User: What surface does this minibinder cover on its target, a DUF327 domain-containing protein from Bacillales?

Target: MDVQKIGKTGLNNIKSKKSGPTESISFQEVMGKNRQEMVHEKLTKLVQEIEDQGKVLSESRTVDELRKYKKMVKEFMDEAVQNGLQLEERRGFNRRGRTKIYKIVKEVDKKLIDLTNAVLDKEKKSLDILSMVGEIKGLLINIYT

Starting design: SISMKEFLKFIKKGTKEEAEAFKKRLLEDYEEELKNAKSEEEREEIEEMAKIMLYFLDFFFND

The two are predicted to dock like this:
Amino acid sequence: MDVQKIGKTGLNNIKSKKSGPTESISFQEVMGKNRQEMVHEKLTKLVQEIEDQGKVLSESRTVDELRKYKKMVKEFMDEAVQNGLQLEERRGFNRRGRTKIYKIVKEVDKKLIDLTNAVLDKEKKSLDILSMVGEIKGLLINIYT
Amino acid sequence: SISMKEFLKFIKKGTKEEAEAFKKRLLEDYEEELKNAKSEEEREEIEEMAKIMLYFLDFFFND
């Protein structure tokens, strides 16, 4: 419906703009683009580390491993949220982009509470814990992609 | 009032001690916007944005 014709992904409306950016890209624009790619790579690596810790937690189910997992998620969110809010501000989007990030962060916080309860619940299996870790991973990826 | 650009600059460079003063300033700006609101819809928008900004301020500066 709202396909995306607007999104144009940049494919069809690249008349002068594509040529312009290719030939007239300033050093600042190139450096800014490289910084975003580096931030994205860092955040992707952190998500992988969080997932690895989630696997450890699913097996050990200790308070210490749970605390470590939550700390890693919070540290990831601190950086990813700052980056996401900065991008929304640069794009001149109205405040609705900030609302989207806020909602994702609140959902992660809720899932962390649910994870805590599940880790302590004798009827939950390691596979249940791992599934919840996977849900959190998906939300984290949505903050910065 | 406080802009998102100013807010993000504070998030990067501010301290936990300075966050209370920033929060007070944010609340004062919010109260002034509410005084000037002319519809219930406008009030709701102002309240939602203030809630979001305060949430992120606490998120970044409280453990």

Expert: Its first and third helices cover a largely helical surface, where target Met77, Val81, Leu85, Ile101, Tyr102 and Val105 lie among charged residues such as Lys74 and Arg98. All structures and outcomes here are computed, not measured, with each effect drawn from comparing predicted interfaces.

User: Before I order M4F/Y55F, does it hurt binding?

Expert: No, it is predicted to help greatly, and becomes the running best. Binder Phe4 keeps methionine's contact with target Arg98 and trades Glu89 for Leu85. Phe55 loses tyrosine's hydrogen bond to target Asp109 but still packs against Tyr102, Val105 and Lys106. Better hydrophobic packing may be responsible, though neither substitution can be credited alone.

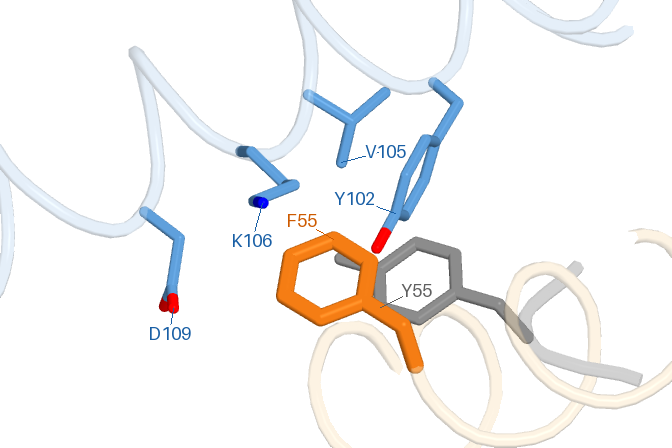
Y55F beside Tyr102, Val105, Lys106 and Asp109, with the old side chain gray, the new orange and target residues blue. The close-ups each come from a single predicted structure, whose polar contacts are dashed; the text counts only contacts that most of the models share.

User: Is F7L/K12R a stronger binder than the running best?

Expert: No, it is predicted to be equivalent, and is not kept. Binder position 7 makes no lasting target contact either way. Arg12 stays against target Gln82 and adds salt bridges to Asp78 and Glu79, with no net benefit.

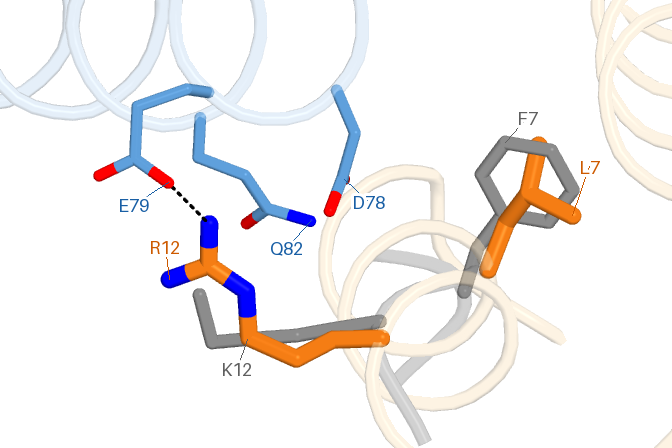
K12R, from F7L/K12R, with target Asp78, Glu79 and Gln82.

User: Tell me plainly whether F59Y helps or harms.

Expert: It harms predicted binding badly. Binder Tyr59 still meets target Lys74, Met77 and Val105, but loses the Asp109 contact and a backbone hydrogen bond to Lys74. The added hydroxyl may sit poorly in this partly hydrophobic spot.

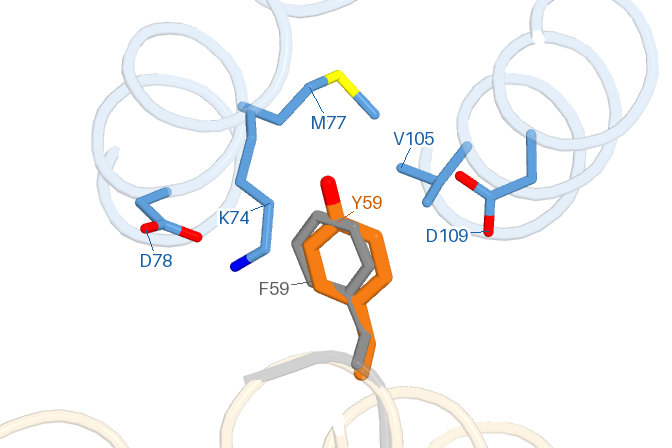
F59Y with target Lys74, Met77, Val105 and Asp109.

User: What's the verdict on E45H/D63S?

Expert: Unfavorable, with much weaker binding expected. Binder Glu45 had a salt bridge to target Arg98, whereas His45 hydrogen-bonds to Arg95. Position 63 only grazes target Lys74 in either form. Removing acids near basic residues could be the cost, but their effects cannot be separated.

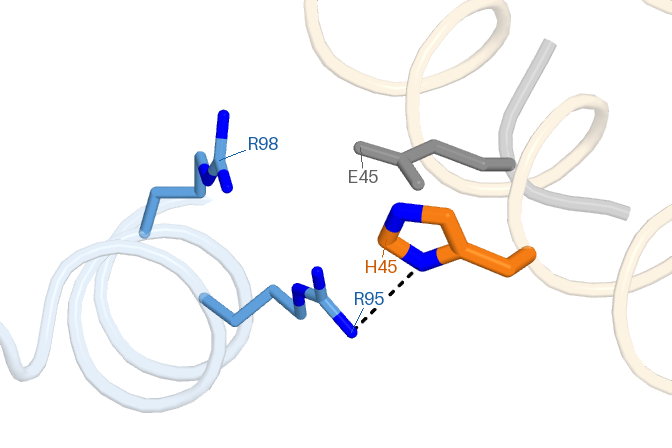
E45H with target Arg95 and Arg98.

User: Would K12R alone leave binding unaffected?

Expert: No, predicted binding drops sharply. Binder Lys12 rested against target Gln82, while Arg12 only brushes Gln82 and Gln86, without the salt bridges seen alongside F7L. The contacts don't explain why the two designs differ so much.

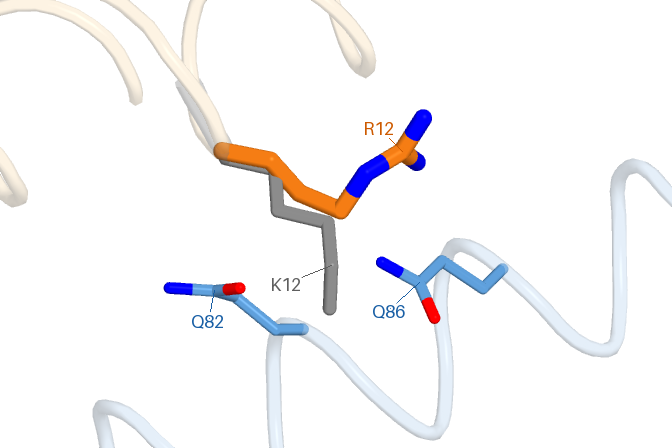
K12R with target Gln82 and Gln86.

User: Before F60M goes on the order sheet, does it hurt?

Expert: Yes, modelled binding suffers greatly. Binder Phe60 lay against target Met77 and Asp78; methionine reaches Lys74 instead, and binder Phe56 loses target Tyr102. A flexible chain probably replaces the broad, rigid ring poorly.

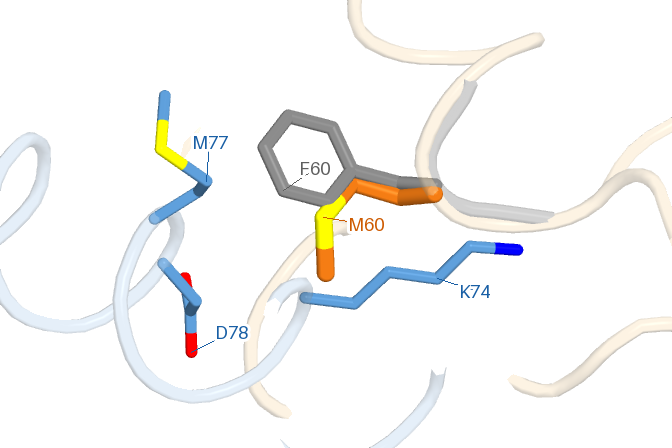
F60M with target Lys74, Met77 and Asp78.

User: Does F4E bind more strongly than the running best?

Expert: No, it is predicted to be far weaker. Binder Phe4 packed against target Leu85 and Arg98, but with glutamate no reliable binding arrangement emerges. Placing a charge against leucine is likely costly, even with arginine nearby.

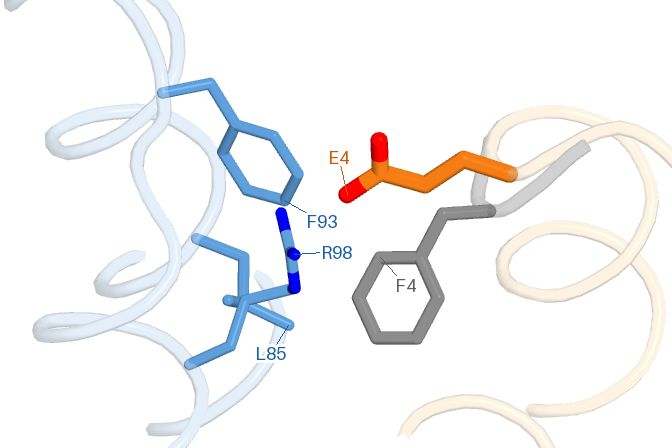
F4E laid onto the earlier pose, with target Leu85, Phe93 and Arg98.

User: Does K51Q/F55I help or harm?

Expert: It does considerable harm in the prediction. Binder Gln51 packs against target Tyr102, which lysine hardly reached. Ile55 keeps Tyr102 and Lys106 but loses Val105 and Asp109. The shorter, branched side chain may cover too little, though K51Q could contribute.

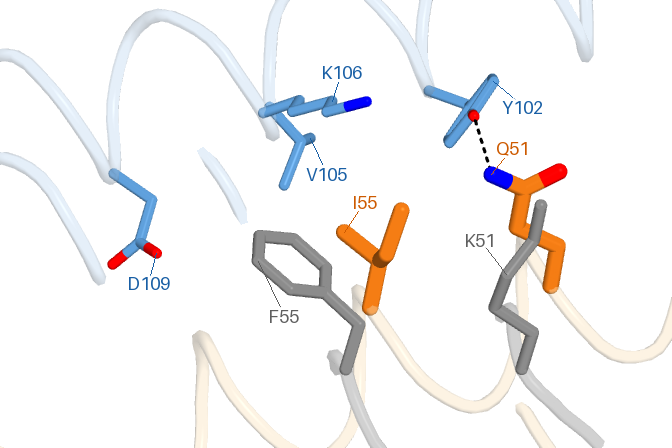
K51Q/F55I with target Tyr102, Val105, Lys106 and Asp109.

User: What's the binding verdict on E48W/F55W?

Expert: Strongly unfavorable, as computed. The binder's placement becomes uncertain, so new contacts are unknown. Its Glu48 had a salt bridge to target Arg95 and a hydrogen bond to Thr99, while Phe55 lay against Tyr102 and Val105. Lost charge pairing or excess bulk could be responsible.

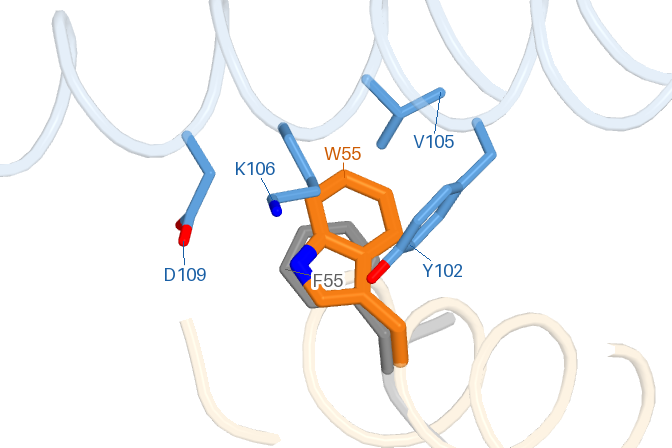
F55W laid onto the earlier pose, with target Tyr102, Val105, Lys106 and Asp109.

User: Is it true that I52F leaves binding unaffected?

Expert: No, expected binding falls steeply. Binder Ile52 packed against target Tyr102, and the variant has no trustworthy pose. Perhaps a ring is too bulky here.

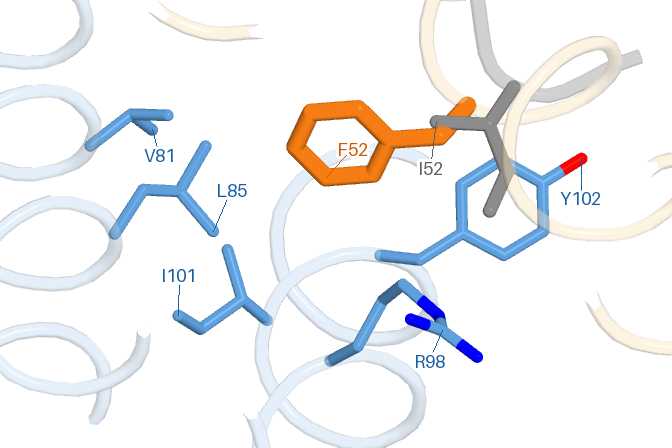
I52F with target Val81, Leu85, Arg98, Ile101 and Tyr102.

User: If I order F4W/I52V, will binding suffer?

Expert: Yes, heavily, by prediction. Binder Phe4 met target Leu85 and Arg98, and Ile52 met Tyr102, but this variant cannot be placed with confidence. Tryptophan may crowd its site, or valine may underfill its own.

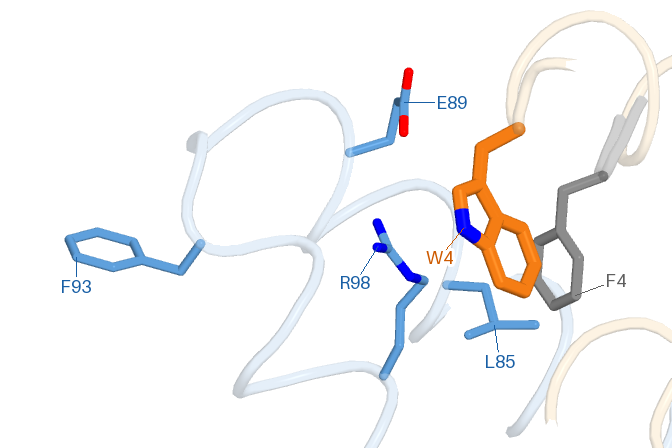
F4W with target Leu85, Glu89, Phe93 and Arg98.

User: Is M49D stronger than the running best?

Expert: Yes, it is predicted to be far stronger, and becomes the running best, retaining M4F/Y55F. Binder Met49 only packed against target Arg98, whereas Asp49 forms salt bridges with Arg95 and Arg98. The binder shifts: its Phe4 gains target Glu89 and Asn94, while its Glu48 lets go of Arg95 and Thr99. A carboxylate between the arginines plausibly anchors the new position.

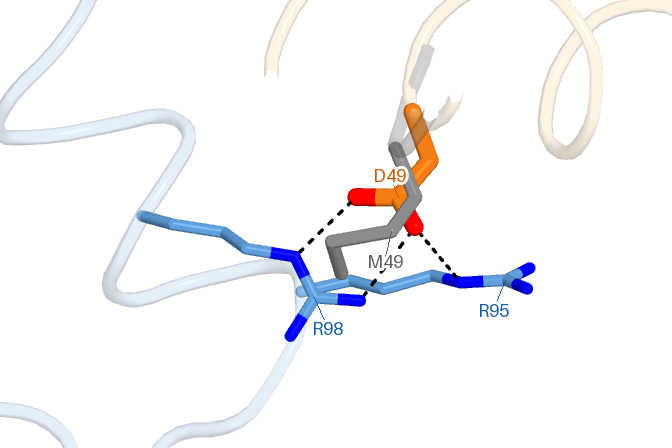
M49D with target Arg95 and Arg98.

User: Plainly, does I46A help or harm?

Expert: It harms modelled binding severely. Binder Ile46 only skimmed target Arg95, and alanine makes no stable contact. However, binder Glu33 loses its salt bridge to Arg95, and Ile52 loses target Arg98. Isoleucine may brace the binder's helices.

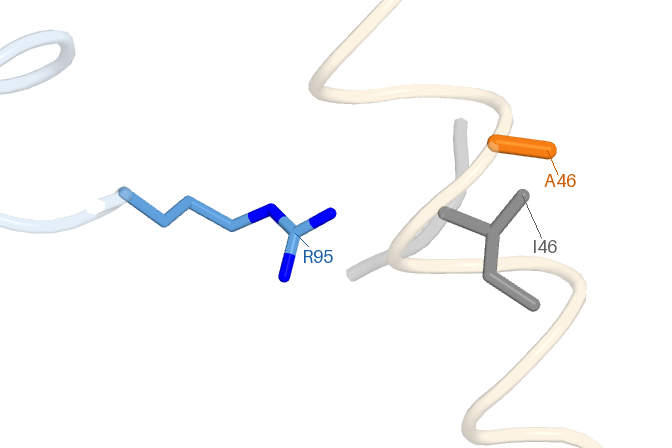
I46A with target Arg95.

User: And the verdict on L8F/F60A?

Expert: Unfavorable, with a large predicted loss. Binder Phe8 keeps target Gln86 but exchanges leucine's contacts with Leu85 and Glu89 for Gln82. Ala60 gives up the ring's packing against target Val81, Gln82 and Leu85. Both withdraw from Leu85, so either could matter.

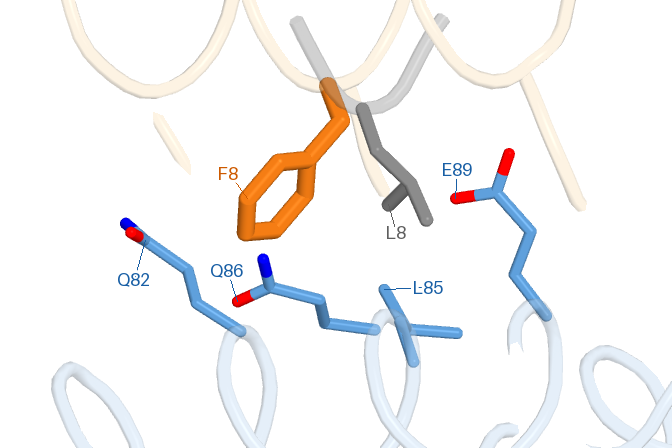
L8F with target Gln82, Leu85, Gln86 and Glu89.

User: Would K12R/F56I leave binding unchanged?

Expert: No, predicted binding drops, though less drastically. The binder shifts, and its Arg12 pairs with target Asp78 and Glu79, where lysine had sat near the like-charged Arg35. Binder Phe56 spanned target Val81, Leu85, Arg98, Ile101 and Tyr102, but isoleucine retains only Tyr102. That lost packing may outweigh the salt bridges.

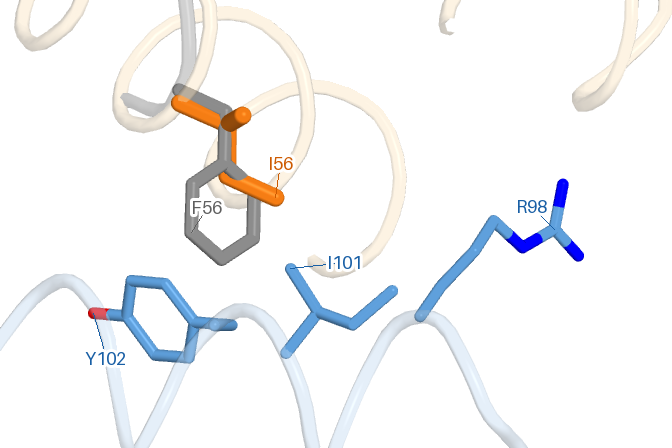
F56I with target Arg98, Ile101 and Tyr102.

User: Before I order K13P, does it hurt?

Expert: Yes, computed binding suffers greatly. Neither residue at binder position 13 holds a target contact, yet Phe4 loses target Asn94 and Leu8 loses Glu89. Proline lacks a backbone amide hydrogen and may distort the first helix.

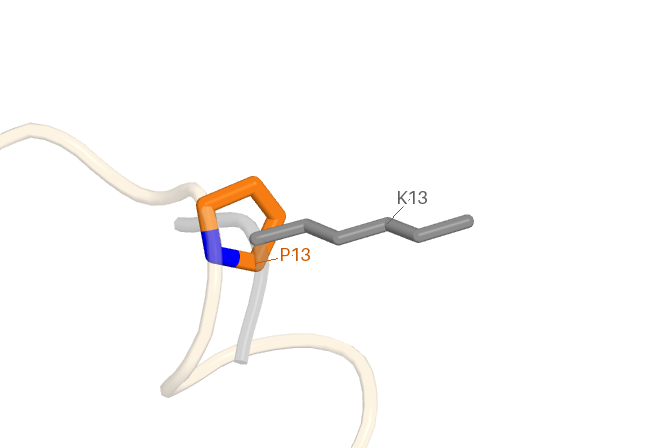
K13P, with no target residue close enough to draw.

User: Which design is best overall?

Expert: M4F/M49D/Y55F, which has a confidently modelled interface and is predicted to bind far better than the start.

Final design: SISFKEFLKFIKKGTKEEAEAFKKRLLEDYEEELKNAKSEEEREEIEEDAKIMLFFLDFFFND

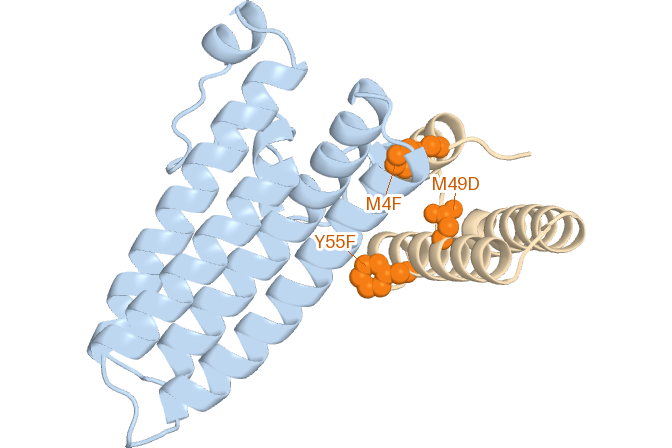
The final complex, with the target pale blue, the binder pale orange and substituted side chains as orange spheres.

User: What does this target want from a binder?

Expert: The predictions favor hydrophobic packing flanked by negative charge. Binder Phe56, Phe59 and Phe60 cover the patch around target Met77, Val81 and Leu85, with Phe4 and Leu8 also reaching Leu85. Binder Ile52 and Phe55 suit target Tyr102. Acidic side chains, above all binder Asp49, complement target Arg95 and Arg98.

The predictions argue against a charge at binder position 4, a ring at 52, a hydroxyl at 59 and methionine at 60. Designs with tryptophan at 4 or 55, or isoleucine at 55 or 56, also fare worse, though each carries another substitution. Arginine at 12 brings no overall gain. Finally, they favor keeping Ile46 and avoiding proline at 13, since positions with little target contact may still support the interface.